The binding site on this ARM repeat superfamily protein from flowering plants (Mesangiospermae) poses a mixed chemical problem. Its helices expose leucine, valine and alanine side by side with acids and amides, so a binder has to cover nonpolar surface without stranding polar groups. The binder here is a nanobody (VHH). Everything said below about binding, structures and outcomes alike, comes from computed predictions rather than measurements.

Target sequence: MTIQNLFASALAHPTSPDVRIAALGAAVNLVQCLSINSDQDKMQDLLPAMMRALTDCLNSGQEASAQEALELLVELAGSESRFLRRQIADVEGAMLQVAEAAQLEDGTRHLAVEFVITLAEARERAPGLMRRLLEI

Starting nanobody: EVQLVESGGGLVQPGGSLRLSCTASGMRSSIYIMGWYRQAPGNQRELAATISSDGSIKYADSVKGRFTISRDKNTVYLQMNSLKPEDTAVYYCHLVPLENPLFSLKYWGQGTQVTVSS

Predicted complex (target, then binder):
């Protein structure tokens, strides 16, 4: 059993949002560790499962858990924006759908907006880092 | 913005018929699932019927043979025949856009009361 299969199973837990959120937090931490020591590309298949953890909370009316998921995803966007690069249009589209959904609480919609802004800033910051290094 | 406009409910005697309609607007894509869920007093919301944009249809066992779902563009219809008191519920239009491979938010209408009573 691969570590990806264990994460995918817990992220898709059928009845417990707490299990899904704990798995999401662990997956985000795993990705953050890989940016130091290994290639994140092998873990790209976790992203659909990580997004499903959010989706299931939203679609089951568990908005408190959905906000926890969004907070973790905001952290991921700020710390590991390159992990999202291959599916960035789909991830941004998903968060814009949340932000535009009048049926959701304002707090939920604001976190989705925060994700989009955080991701845009993290991606812009990477180009600006090279400019700063050239100034030294 | 995705919007769902429902119509059709009401009071009918057992054995009667009603037709519900729901029109969806604001979708970015033509790939979706639409239909109805229903919620009787004291019960959880349950599937009644769905139709996907490719024409695939699903019915709850309790309504098969009596309810017919159909689609004309972004409007879906639920023809409810041979109505029984146990069909009494609030019927909610349901939409799931399938345009994003990572994310699929479910949308609900405001609900339409259907009452089957002598």
């Amino acid at each position: 059993m691969t570590i990806q299969n264990l994460f995918a199973s817990a992220l898709a837990h059928p009845t417990s949002p707490d299990v899904r959120i704990a798995a999401l937090g662990a997956a985000v931490n795993l990705v953050q560790c890989l940016s130091i020591n290994s290639d994140q590309d092998k873990m790209q298949d976790l992203l659909p499962a990580m997004m499903r953890a959010l989706t299931d909370c939203l679609n089951s009316g568990q908005e408190a858990s959905a906000q926890e998921a969004l907070e973790l995803l905001v952290e991921l966007a700020g710390s590991e924006s390159r992990f999202l690069r291959r599916q960035i249009a789909d991830v941004e589209g998903a968060m814009l759908q949340v932000a535009e959904a009048a049926q959701l609480e304002d707090g939920t919609r604001h976190l989705a907006v925060e994700f989009v802004i955080t991701l845009a800033e993290a991606r812009e910051r990477a180009p600006g880092l090279m400019r700063r290094l050239l100034e030294i | 913005e995705v919007q769902l406009v429902e119509s059709g409910g009401g009071l009918v005697q057992p054995g009667g018929s009603l037709r519900l309609s729901c029109t969806a607007s604001g979708m970015r894509s033509s790939i979706y699932i639409m239909g109805w869920y229903r919620q009787a007093p004291g019960n959880q919301r349950e599937l009644a019927a769905t139709i996907s944009s490719d024409g695939s249809i699903k019915y709850a066992d309790s309504v098969k043979g009596r309810f017919t779902i159909s689609r004309d563009k972004n409007t879906v219809y639920l023809q409810m025949n041979s109505l029984k008191p146990e069909d009494t519920a609030v019927y909610y239009c349901h939409l799931v856009p399938l345009e994003n491979p990572l994310f699929s938010l479910k949308y609900w209408g405001q609900g339409t009361q259907v009452t089957v009573s002598s």

Numbering is sequential along each chain, with no antibody scheme applied. The starting model binds mainly through CDR3, with one salt bridge from CDR1. Each round applies two changes to the running best and is judged against it.

Round 1 makes F103→Y and S104→N in CDR3. F103 rests against target L54, T55, L58, A94, Q97 and V98, while the S104 backbone hydrogen-bonds to target N59. The calculation strongly disfavors the pair and finds no reliable binding mode. Tyrosine's hydroxyl may be hard to accommodate in that largely nonpolar patch, though the asparagine could also contribute.

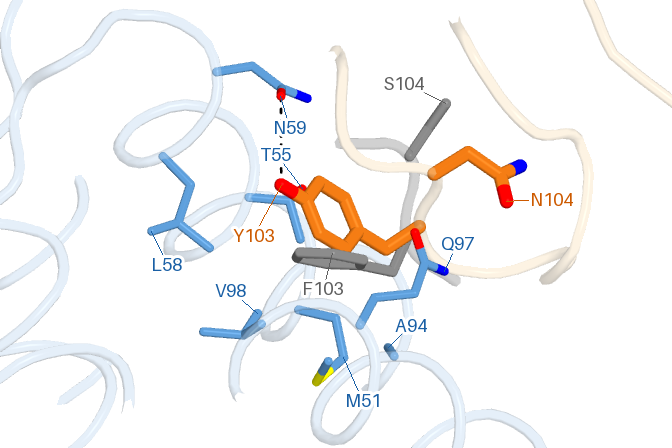
F103→Y and S104→N near target T55, L58, N59 and A94, with old side chains gray, new ones orange and target residues blue. Only one of the repeated predictions is pictured each time, with dashes for its possible hydrogen bonds; the discussion ignores those that don't recur across predictions.

Round 2 tries S104→R and K106→L. Both old residues bond to target N59 through their backbones, and K106 also lies against N59 and makes a backbone bond to target Q103. This variant is favored by the calculation and becomes the running best. Those contacts all persist, as suits bonds made by the main chain, while binder L102 loses target V91 and binder L105 loses its backbone bond to target Q97. The contacts don't explain the gain.

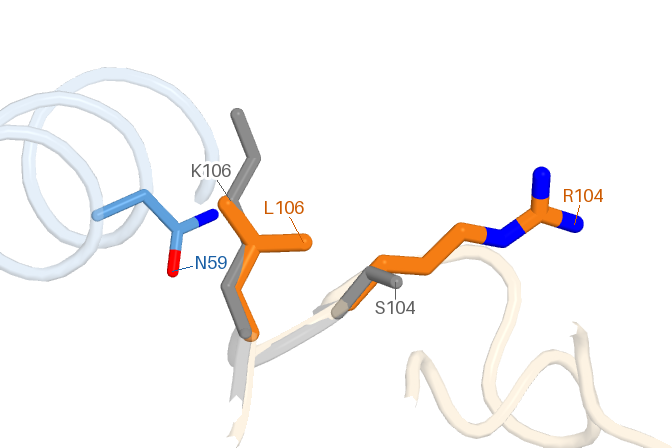
K106→L and S104→R beside target N59.

Round 3 pairs N100→F with L106→I. N100 sits against target D90 and hydrogen-bonds to its backbone, and L106 holds target N59 and Q103. The result is heavily disfavored. I106 keeps leucine's contacts, but F100 lies on target D90 and G93 without the hydrogen bond, and binder P101 slips off D90. New contacts from binder E1 to target A102 and binder R28 to target E100 apparently cannot compensate. I suspect the lost bond, which a phenyl ring cannot supply.

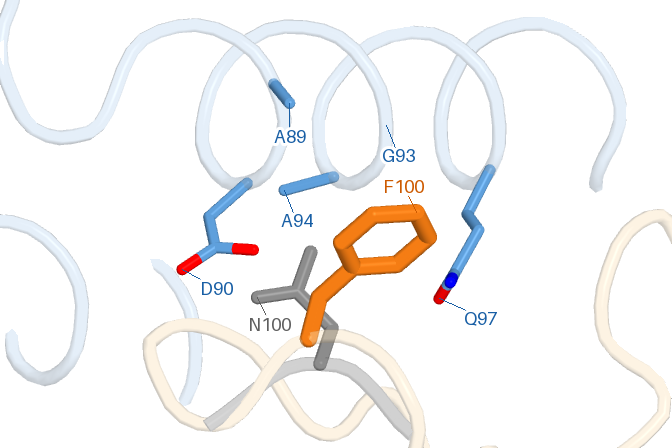
N100→F near target D90, G93 and A94.

In round 4 the changes are P97→N and L105→K. Binder P97 only grazes target Q97, and L105 now leans on target L58. The calculation comes down hard against them, with no dependable placement of the nanobody. Putting a charge where two leucines meet is a plausible cause.

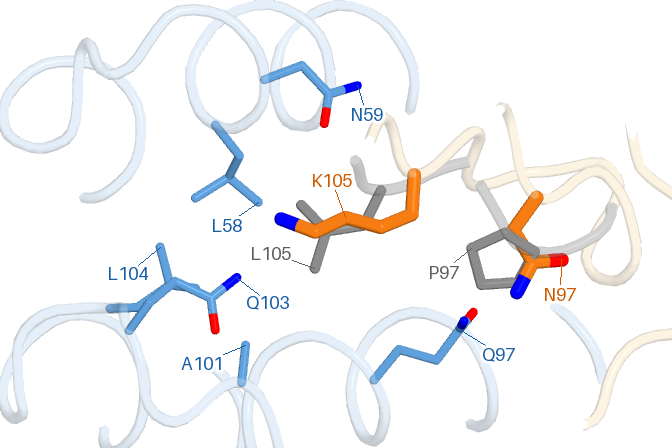
L105→K and P97→N near target L58, N59 and Q97.

Round 5 combines R28→L in CDR1 with L105→H. R28 forms the salt bridge with target E100, and L105 touches target L58. This pair is also strongly disfavored, leaving the complex unresolved. Histidine may be too polar a partner for L58, but the salt bridge is removed at the same time.

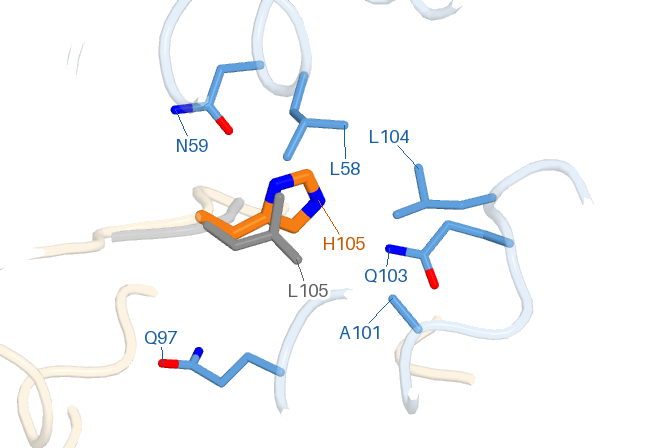
L105→H near target L58, N59 and Q97.

Round 6 introduces E99→S and N100→S. E99 has no consistent target contact, whereas N100 bonds to the backbone of target D90. The calculation disfavors this by a wide margin. S99 stays clear of the target, S100 only brushes D90, binder P101 leaves D90 and binder L102 leaves target Q87. Serine can hydrogen-bond, but is probably too short to replace asparagine here.

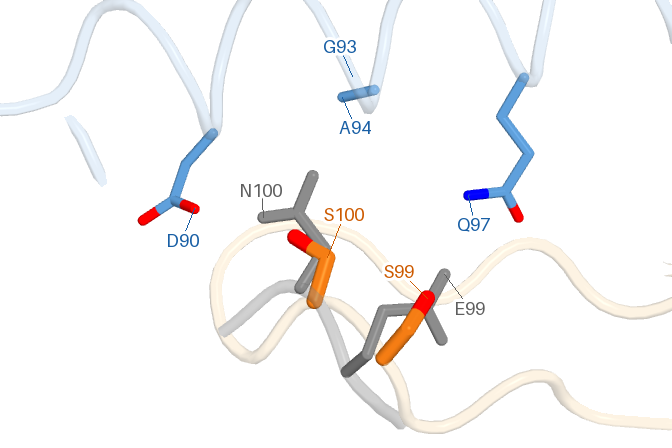
N100→S and E99→S with target D90, G93, A94 and Q97.

Round 7 brings P101→E and F103→H, replacing the proline on target D90 and the phenylalanine in the nonpolar patch. The variant is sharply disfavored. E101 just skims target R52. H103 hydrogen-bonds to target Q97 and still touches A94, but gives up L54, T55, L58 and V98. Binder L102 trades target Q87 for V91, and binder E1 bonds to the target A102 backbone. The new bonds seem poor payment for the lost packing, and glutamate may also be repelled by D90.

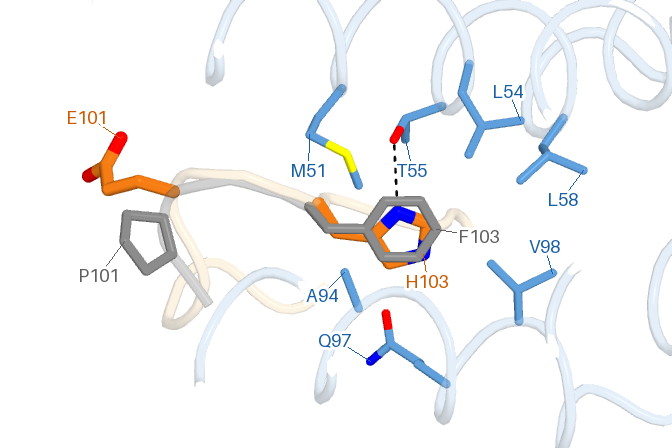
F103→H and P101→E near target L54, T55, L58, A94 and Q97.

Round 8 tests R28→V and L106→V. R28 pairs with target E100, and L106 contacts target N59 and Q103. The calculation favors this version, and both changes carry forward. V106 retains leucine's contacts, and V28 makes no lasting ones. The nanobody's N-terminus engages instead: E1 touches target A102 and forms a salt bridge with target R109, while V2 bonds backbone to backbone with target E100. Removing arginine may make room for this. The original salt bridge is dispensable here, which makes L105→H the likelier problem in round 5.

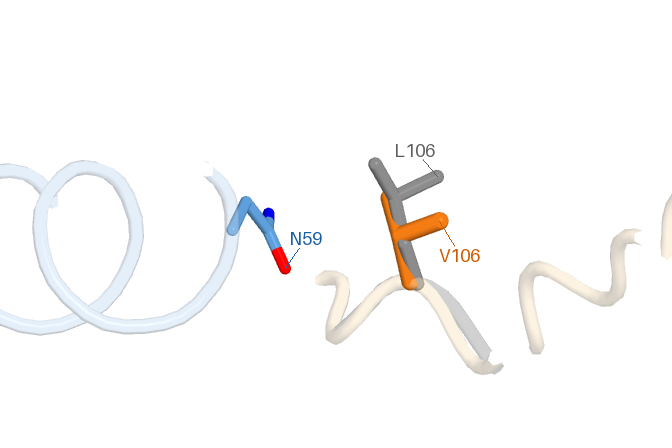
L106→V beside target N59.

Round 9 makes N100→S and P101→Q, altering two neighbors that both rest on target D90. Together they are strongly disfavored. S100 has no stable target contact, and Q101 hardly reaches target R52. Losing the hold on D90 is the probable cost, and losing proline's rigidity may add to it.

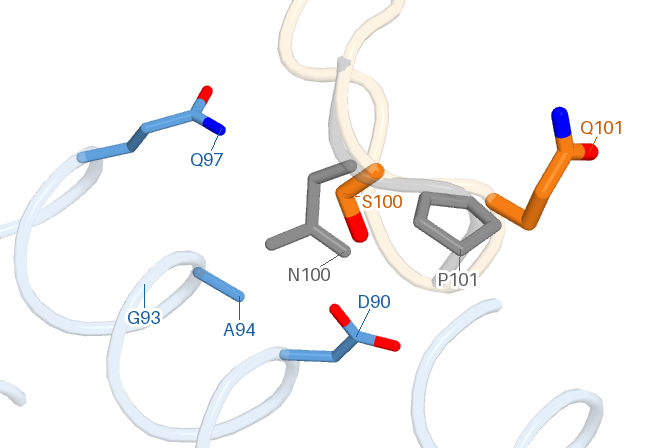
N100→S and P101→Q near target D90, G93 and A94.

Round 10 couples N100→L with Y107→S. N100 supplies the bond to target D90, and Y107 lies against target A101. The calculation weighs heavily against the pair and yields no trustworthy complex. Leucine is close to asparagine in size but has no side-chain donor, and serine removes an aromatic surface, so either could be responsible.

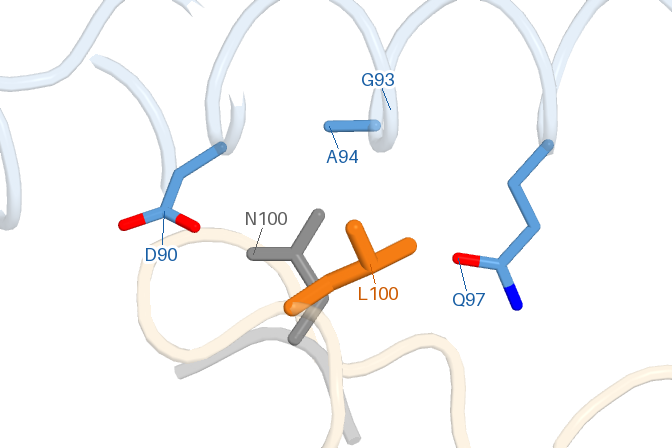
N100→L near target D90, G93 and A94.

Round 11 applies F103→D and R104→F. F103 covers the patch around target L54, L58 and V98, and the R104 backbone bonds to target N59. The combination is severely disfavored, with no clear docking arrangement. Burying a carboxylate among nonpolar side chains is costly, which makes aspartate the main suspect.

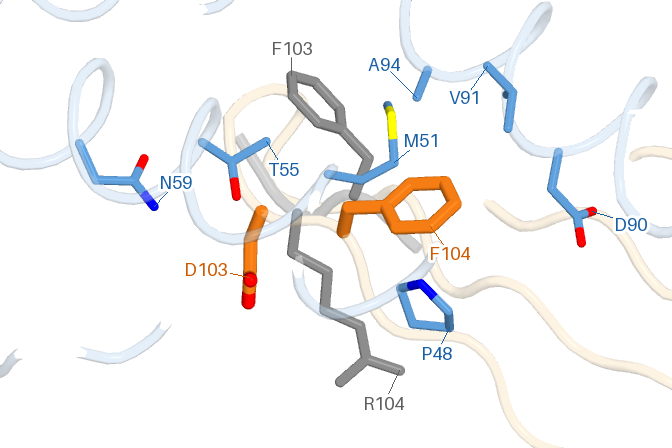
F103→D and R104→F near target M51, T55, N59 and A94.

Round 12 uses R104→S and V106→K, restoring the starting residues. R104 and V106 both bond to target N59, and V106 also bonds to target Q103. The calculation disfavors the reversal. The N59 contacts survive and binder L105 gains contact with target Q97, but the Q103 bond goes, as does a backbone bond between binder V2 and target A102. This agrees with round 2, again without separating the two positions.

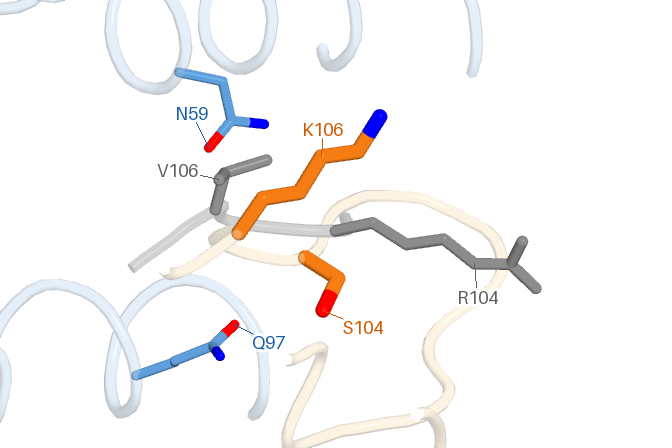
V106→K and R104→S near target N59 and Q97.

Round 13 takes P101→Y with F103→N. P101 touches target D90, and F103 spans the patch from target L54 to V98. The outcome is strongly disfavored, and the nanobody's position becomes uncertain. A small amide is unlikely to replace the ring's nonpolar surface, and tyrosine may reshape the loop.

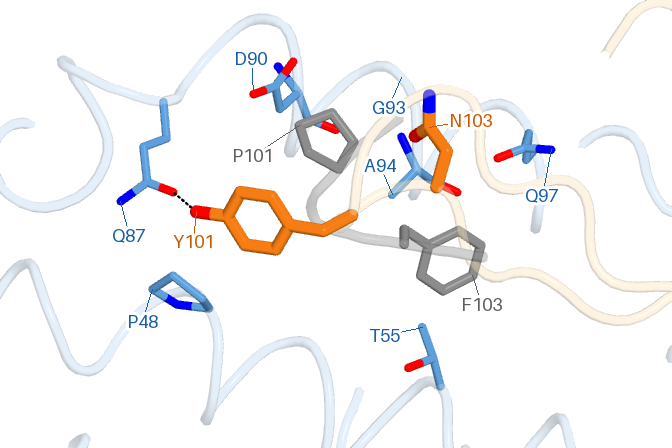
F103→N and P101→Y near target T55, D90, A94 and Q97.

Round 14 joins P97→I to V106→L. Binder P97 lightly touches target Q97, and V106 engages target N59 and Q103. Favored by the calculation, this becomes the running best. I97 still only grazes Q97, and L106 has the same partners as valine, so the contacts offer no explanation. Proline is evidently not required at 97, which points toward the lysine in round 4.

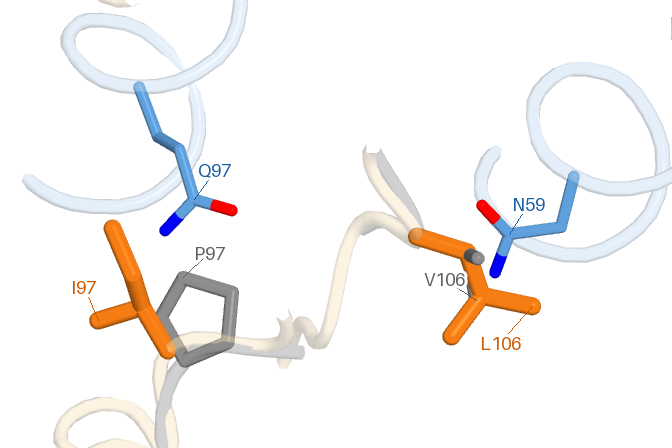
V106→L and P97→I near target N59 and Q97.

Round 15 makes F103→I and L105→R, at two residues that both touch target L58, with F103 covering the wider patch too. The calculation strongly disfavors them and settles on no convincing pose. Isoleucine is nonpolar but lacks the ring's breadth, and arginine brings charge toward L58, so both may hurt.

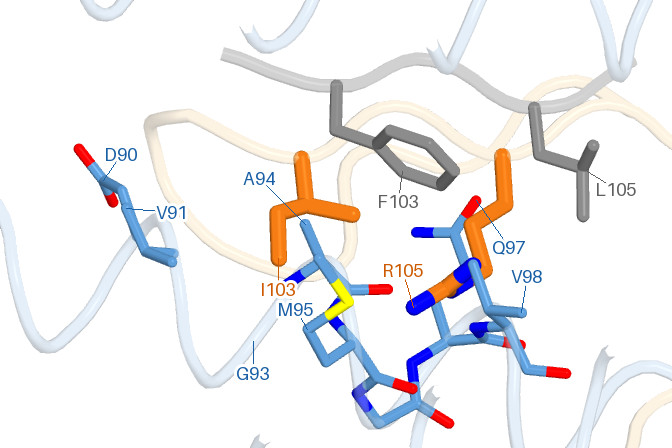
F103→I and L105→R, with the variant laid onto the earlier design's pose, near target A94, Q97 and V98.

Round 16 tries N100→V and Y107→I. N100 bonds to target D90, and Y107 now rests on target A101 and Q103. This is disfavored by a large margin, and no credible binding mode emerges. As in round 10, a hydrogen-bonding side chain and an aromatic ring go together, so their effects cannot be separated.

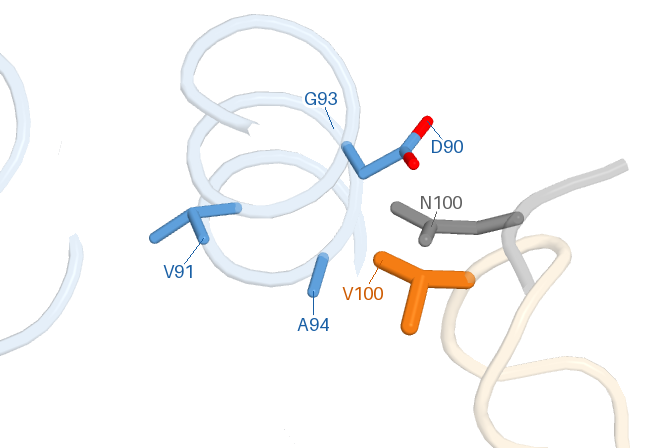
N100→V near target D90, V91, G93 and A94.

The overall best is the round 14 design, which carries R28→V, P97→I, S104→R and K106→L. The calculation strongly favors it over the start and predicts its interface with confidence.

Final nanobody: EVQLVESGGGLVQPGGSLRLSCTASGMVSSIYIMGWYRQAPGNQRELAATISSDGSIKYADSVKGRFTISRDKNTVYLQMNSLKPEDTAVYYCHLVILENPLFRLLYWGQGTQVTVSS

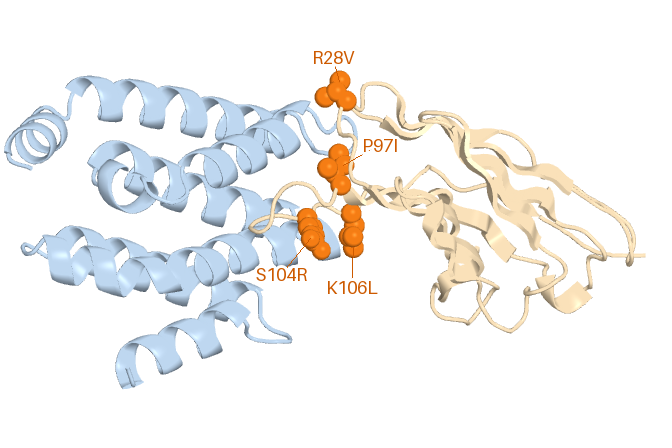
The final complex, with the target pale blue, the binder pale orange and side chains that differ from the start shown as orange spheres.

So what does this target want? The predictions favor a nonpolar CDR3 core: F103 on the patch around target L54, L58, A94 and V98, and L105 against target L58. L102, which was never varied, covers target P48 and M51. Beside this core they favor N100, with the reach to hydrogen-bond to the target D90 backbone, followed by P101.

Binder positions 104 and 106 hold target N59 through their backbones and allow more variety, with arginine at 104 and leucine or valine at 106 preferred to the original serine and lysine. Y107 and the backbones of L106 and W108 engage target Q103. Binder E1 and V2 add a salt bridge to target R109 and backbone bonds to target E100 and A102, in a design with valine at 28 and isoleucine at 97.

The predictions argue against polar, charged or smaller residues at binder 103, polar or charged ones at 105, and replacing N100, P101 or Y107. Because every round changes two residues, these preferences are inferences, best supported at 100 and 103, where many different pairings are all strongly disfavored.